# Stepwise changes to a minibinder against an MmcQ/YjbR family protein

The target was an MmcQ/YjbR family DNA-binding protein from Planctomycetota.

Target sequence: MSPSAYRKLALALPETIEHEHMGHPDFRVGGRIFATLRPDAGLGMVRLFPAQQAEFVTQAPKVFSPVPGGWGQRGATYILLKPARAASVKAALLTAWLNTAPAKLIKKFQSGQ

Starting binder: SNREKLEKLLEEVIKETDDPESALDIFFSHALMAFGVEGLSKEELEQVDKDYEELSEELRRIVEEQRKRKKKKQ

Structure prediction before any mutation:
């Protein structure tokens, strides 16, 4: 998928806003970052718990990989966008959003689903 | 250099928020993207990890000091 399509999927999550530092978009809910985008490298990044990271990497190792070093050990997970399918990216973005969103917003989201 | 990119990011974060947790969140998320850690050698990655940890501690101190000064003015 394209970087533009990734951005659209991230922004479709409730109350998500976009910021940017050093030319790289970030996506926030409740003032906290759950995902970033590096358009020039065709990479997304999502903040997962380590067990969630392992599951995504195991199920789709061509798409998901731990960020090198201490970042990956803390759950930061790359999404290689070119081979990525929308369903896999949506699942990863939703997981990261659920990890990050305020409890009040999660309750509202789950009630309306 | 990679350290200089981290220092530039730290300066941007200080201007953005007075909340230490938000500051560290932004610094963490953007530091890895700023210089593409996926392309670093083992030695380069170790140096960047060290610089990141050092600058994260500095960022926390700066933001906490800013928050304390604003509380005293209120």
């Amino acid at each position: 998928m394209s970087p533009s399509a990734y951005r659209k999927l991230a922004l479709a999550l409730p109350e998500t806003i976009e910021h940017e530092h050093m030319g790289h978009p970030d996506f926030r809910v409740g003032g906290r970052i759950f995902a970033t985008l590096r358009p020039d490298a065709g990479l997304g990044m999502v903040r997962l718990f380590p067990a969630q990271q392992a599951e995504f990497v195991t199920q789709a190792p061509k798409v998901f990989s731990p960020v090198p070093g201490g970042w990956g050990q803390r759950g930061a997970t790359y999404i290689l966008l070119k081979p990525a399918r929308a369903a896999s990216v949506k699942a990863a973005l939703l997981t990261a959003w659920l990890n990050t969103a305020p409890a009040k917003l999660i309750k509202k989201f789950q009630s309306g689903q | 250099s990679n350290r200089e990119k981290l220092e530039k990011l730290l300066e941007e974060v200080i201007k953005e928020t007075d909340d230490p947790e938000s500051a560290l969140d932004i610094f963490f998320s953007h530091a890895l993207m700023a210089f593409g850690v996926e392309g670093l050698s083992k030695e380069e990655l170790e140096q960047v990890d060290k610089d990141y940890e050092e600058l994260s501690e500095e960022l926390r101190r700066i933001v906490e000091e800013q928050r304390k000064r604003k509380k005293k003015k209120q």

All structures and outcomes described here were computed predictions, and none was measured in a laboratory.

## Step 1. A31I

A31I scored below the starting design, which remained the running best. Ile31, like alanine, lay against target Trp71, but binder Phe28 lost its backbone hydrogen bond to that tryptophan, and binder Val37 no longer reached it. The branched side chain may have crowded this part of helix 2.

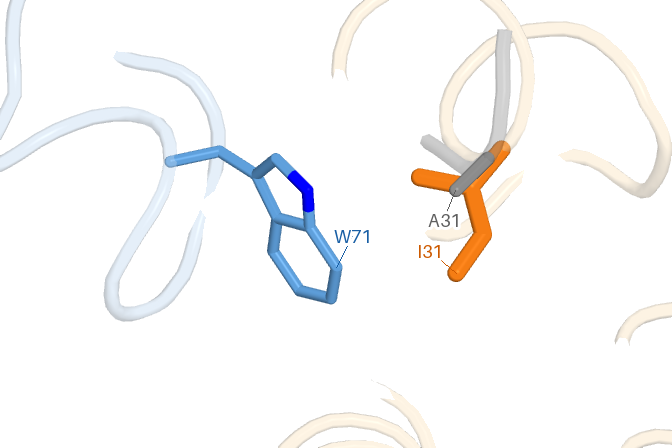
A31I beside target Trp71, with the old side chain gray, the new one orange and target residues blue. Dashes in these pictures mark polar contacts in a single prediction; some don't hold up in repeat predictions, and the text doesn't count them.

## Step 2. V13I + S22L + F28W

With V13I + S22L + F28W, computed binding went up, giving a new running best. Binder Trp28 kept the phenylalanine's partners: target Arg47, Trp71, Arg74 and Ala76. Ile13 only grazed target His21, and Leu22 lightly brushed target Arg28, Gly31 and Arg32. These modest differences did not reveal which change helped.

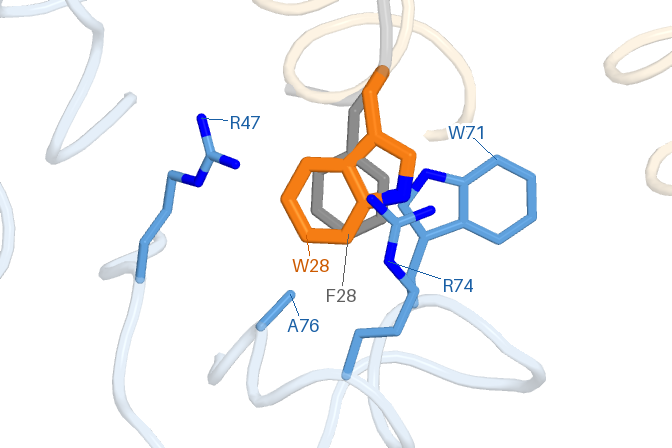
F28W with target Arg47, Trp71, Arg74 and Ala76.

## Step 3. W28F + S29F

W28F + S29F scored above the running best and replaced it. Binder position 28 returned to phenylalanine with its contacts intact. Ser29 had touched target Ile33 and hydrogen-bonded to Arg47, whereas Phe29 spread across target Ile33, Phe34, Thr36, Met45 and Arg47. Covering this largely nonpolar sheet surface plausibly outweighed the lost bond, although the changes were not tested separately.

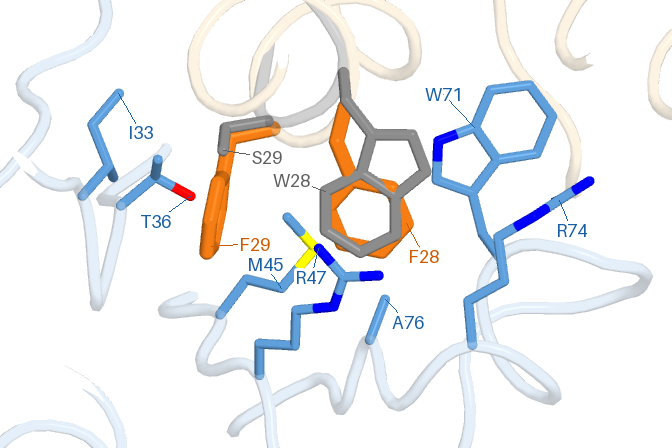
W28F + S29F with target Ile33, Thr36, Met45, Arg47 and Trp71.

## Step 4. D25E

Computed binding fell sharply with D25E. Binder Glu25 kept the hydrogen bond to the backbone of target Ile33, but lost the aspartate's packing against that residue and its salt bridge to target Arg32. Since the charge was unchanged, the extra methylene probably spoiled a close geometric fit.

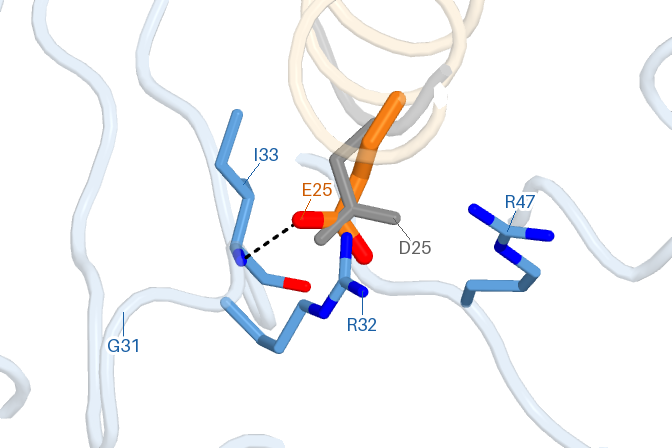
D25E with target Gly31, Arg32, Ile33 and Arg47.

## Step 5. E21Q + F29R

E21Q + F29R scored far below the running best. Neutral Gln21 lost the glutamate's salt bridge to target Arg32. Binder Arg29 gave up much of the phenylalanine's sheet coverage and brought a positive charge close to target Arg47. Repulsion and poorer packing were both plausible costs.

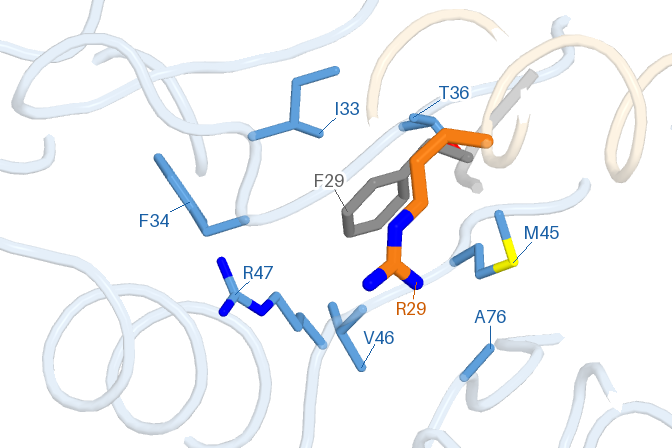
F29R with target Ile33, Phe34, Thr36, Met45 and Arg47.

## Step 6. L32P

L32P raised computed binding and was carried forward. Pro32 in helix 2 met the same target residues as leucine: Met45, Val67 and Trp71. Nearby, binder Phe29 gained contact with target Val46, and binder Glu38 formed a salt bridge with target Arg38. Proline often disrupts helices, but here its compact ring may have let its neighbors settle more closely.

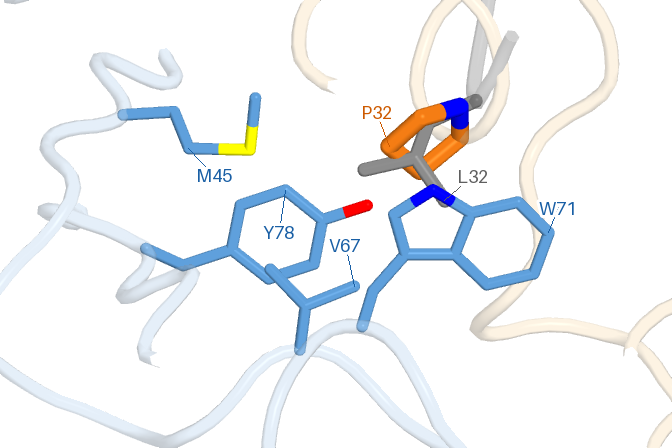
L32P with target Met45, Val67, Trp71 and Tyr78.

## Step 7. E38Q + L45P

The design carrying E38Q + L45P scored below the running best. In the binder's loop, Gln38 lost the glutamate's salt bridge to target Arg38 and hydrogen bond to Tyr78. In helix 3, Pro45 abandoned the leucine's contact with target Pro68 and only skimmed Gly69. Either loss, or helix strain from proline, could have contributed.

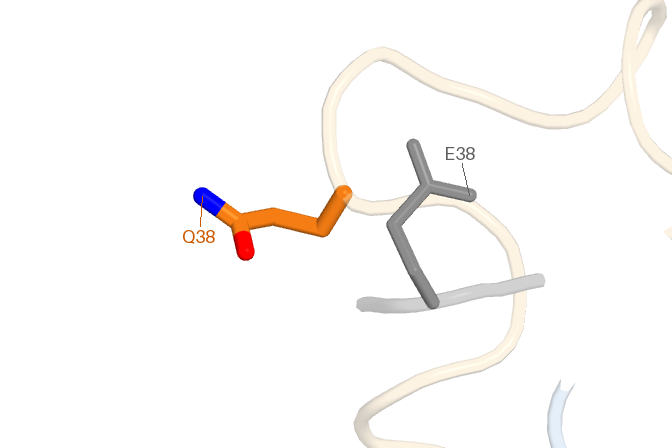
E38Q, with the old binder laid onto the new pose and no target residue close enough to draw.

## Step 8. L9M + L22H

Computed binding dropped steeply with L9M + L22H. Binder Met9 preserved the leucine's contact with target Met22. Binder Leu22 had come to rest on target Arg28 and Ile33, but His22 made only glancing contacts, and binder Glu21 and Asp25 no longer packed against target Arg32. This implicated the more polar histidine without isolating it.

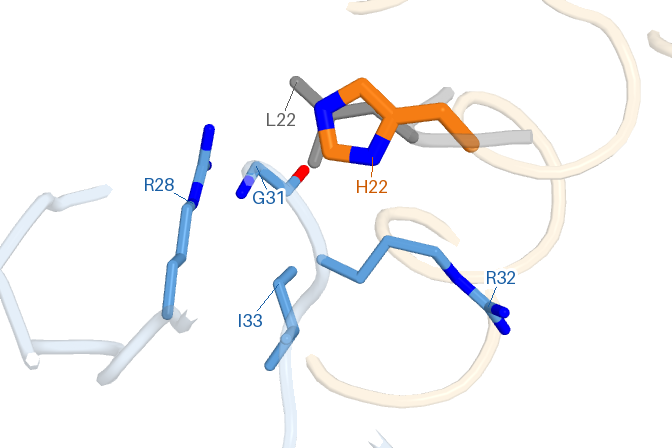
L22H with target Arg28, Gly31, Arg32 and Ile33.

## Step 9. F28D

F28D scored below the running best. Binder Asp28 formed salt bridges with target Arg47 and Arg74 and hydrogen-bonded to Trp71, but lost the ring's packing against those residues and Ala76. Arginines offer flat faces and aliphatic stems as well as charge, and covering these with an aromatic ring apparently mattered more than pairing charges.

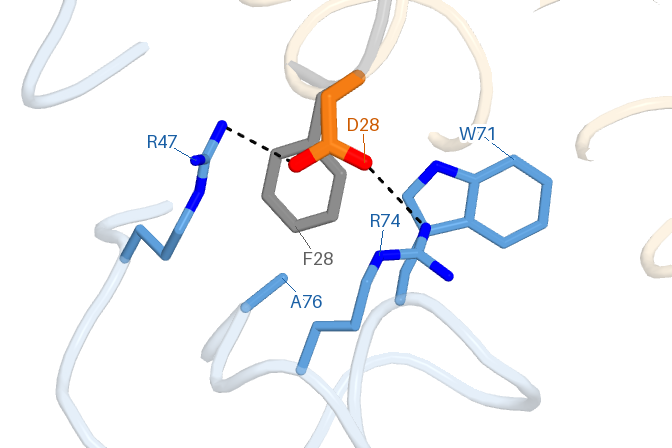
F28D with target Arg47, Trp71, Arg74 and Ala76.

## Step 10. H30Y + F35V

H30Y + F35V lifted computed binding and became the running best. Binder Tyr30 kept the histidine's hydrogen bond to target Asp26, added hydrogen bonds to the backbones of target His21 and His24, and reached target Met22 and Thr36. Phe35 had only brushed target Trp71, and Val35 made no lasting contact. The tyrosine's longer reach and hydroxyl offered the likelier explanation, though neither change was tried alone.

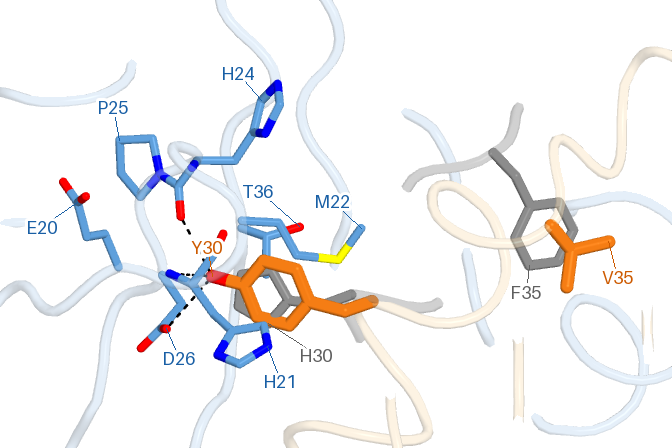
H30Y + F35V with target His21, Met22, His24, Asp26 and Thr36.

## Step 11. E12G + A31G + E53F

E12G + A31G + E53F scored about level with the running best and was not kept. Binder position 12 stayed marginal to target His21, Gly31 loosened the alanine's contact with target Trp71, and Phe53 lost the glutamate's salt bridge to target Arg74. That bridge therefore seemed dispensable.

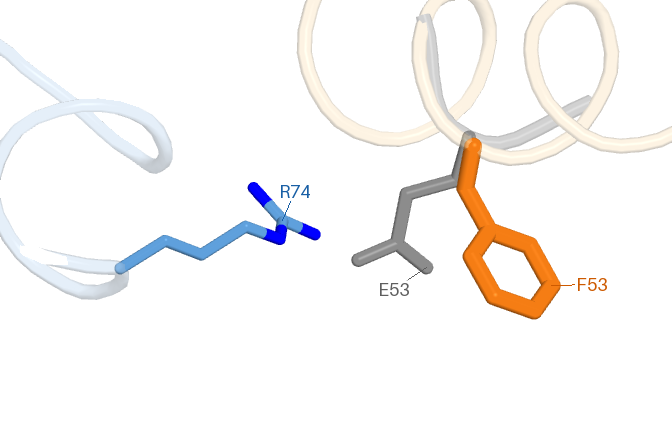
E53F with target Arg74.

## Step 12. E21D + E38R + E53Q

Computed binding hardly moved with E21D + E38R + E53Q, and the running best stood. Binder Asp21 and Gln53 lost the salt bridges to target Arg32 and Arg74, respectively. The binder's new Arg38 lay against target Leu43 and Tyr78, giving up the glutamate's hydrogen bond to the latter. Tolerance of this charge reversal suggested that packing could serve here in place of an acid.

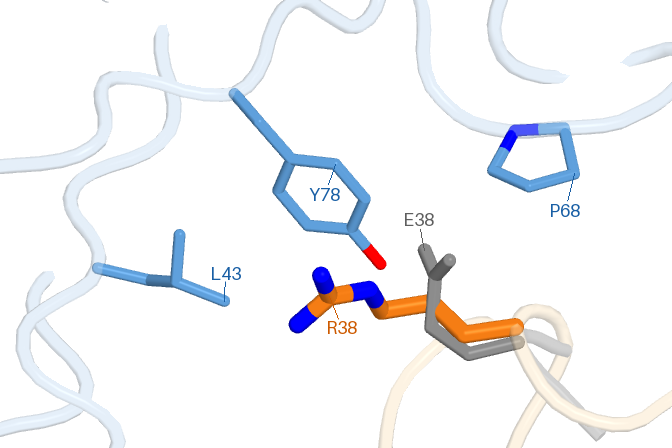
E38R with target Leu43, Pro68 and Tyr78.

## Step 13. D49H

D49H scored much the same as the running best and was not adopted. Binder His49 rested on target Gly70 and Trp71, which aspartate had only skimmed, while binder Tyr52 and Glu53 lost packing against target Arg74. The gains and losses along helix 3 may have cancelled.

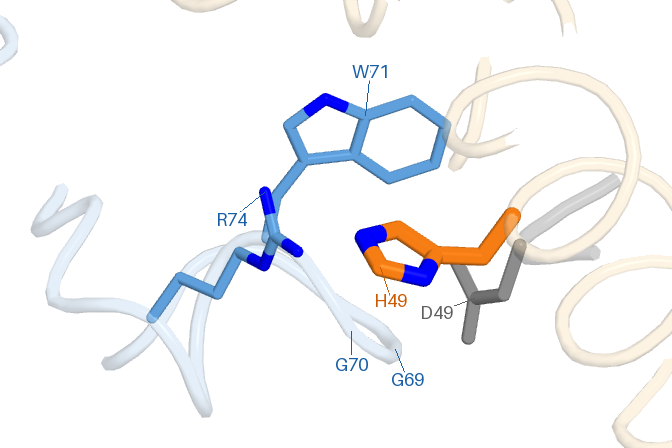
D49H with target Gly69, Gly70, Trp71 and Arg74.

## Step 14. E12D + E21Q + L45M

E12D + E21Q + L45M left computed binding essentially unchanged and was set aside. Binder Asp12 remained peripheral, Gln21 replaced the salt bridge to target Arg32 with a hydrogen bond, and Met45 covered target Pro68 and Gly69 as leucine had. The tolerance of E21Q here pointed to F29R as the main cost in step 5.

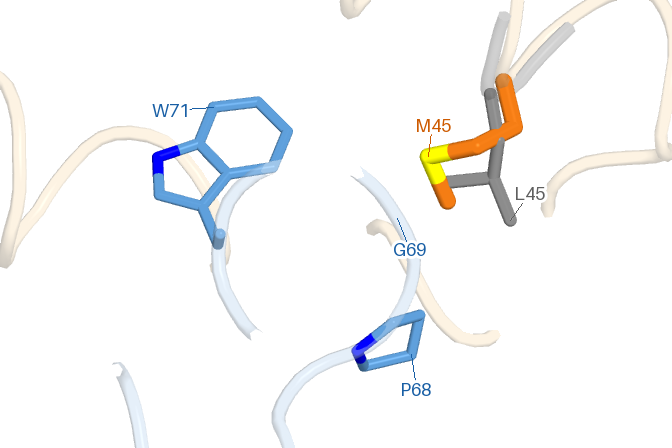
L45M with target Pro68, Gly69 and Trp71.

## Step 15. F29Q + Y30F + M33W

F29Q + Y30F + M33W scored far below the running best. Binder Gln29 retained only target Ile33 and Thr36 from the phenylalanine's broad footprint. Phe30 packed like tyrosine but, lacking the hydroxyl, made none of its hydrogen bonds. Trp33 stayed on target Arg38 but traded target Met22 and His24 for Met45. The cost could not be divided among them.

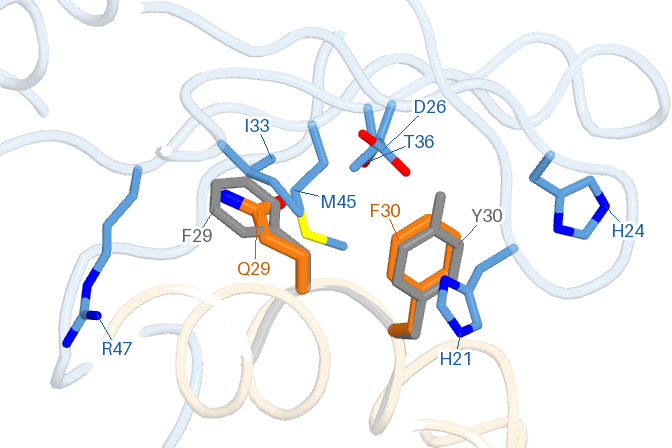
F29Q + Y30F with target His21, His24, Asp26, Ile33, Thr36, Met45 and Arg47.

## Step 16. E21Q + I26E + D49Q

Computed binding went down markedly with E21Q + I26E + D49Q. Binder Glu26 kept the isoleucine's contacts with target His21 and Ile33, adding a hydrogen bond to the former and a salt bridge to target Arg28. However, binder Asp25 lost its hydrogen bond to the target backbone, Gln21 only grazed target Arg32, and Gln49 stayed marginal. Given the earlier tolerance at binder positions 21 and 49, a charge at the formerly nonpolar position 26 was the likeliest cause.

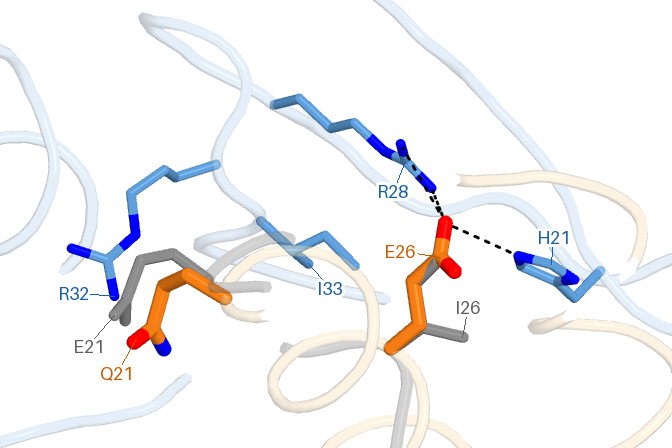
E21Q + I26E with target His21, Arg28, Arg32 and Ile33.

## The best design and the target's preferences

The best design came from step 10 and carried V13I + S22L + S29F + H30Y + L32P + F35V. It scored far above the start, with a confidently predicted interface.

Final binder: SNREKLEKLLEEIIKETDDPELALDIFFFYAPMAVGVEGLSKEELEQVDKDYEELSEELRRIVEEQRKRKKKKQ

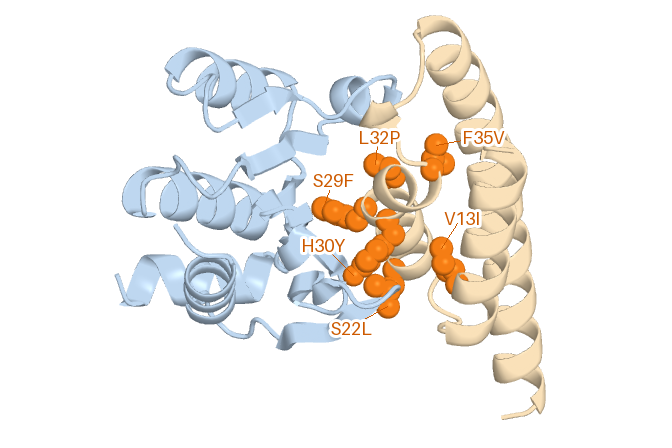
The final complex, with the target pale blue, the binder pale orange and side chains that differ from the start as orange spheres.

The predictions favored an interface centered on binder helix 2, with an aromatic ring at position 28 between target Arg47, Trp71 and Arg74, phenylalanine at 29 across the sheet, and tyrosine at 30 bonding to target Asp26 and the nearby backbone. They also favored aspartate at binder position 25 by target Arg32 and Ile33, nonpolar side chains at 22 and 26, a small residue at 31 and proline at 32. Leucine or methionine at 45 suited target Pro68. Support for positions 22, 26, 29, 30 and 45 came from combined changes and was less direct.

Binder positions 12, 21, 38, 49 and 53 appeared more permissive. The predictions argued against lengthening binder Asp25, enlarging Ala31, or putting charged or polar side chains at 22, 26, 28 or 29. Although the target presented several arginines, new salt bridges to them did not make up for disturbing the close fit of helix 2.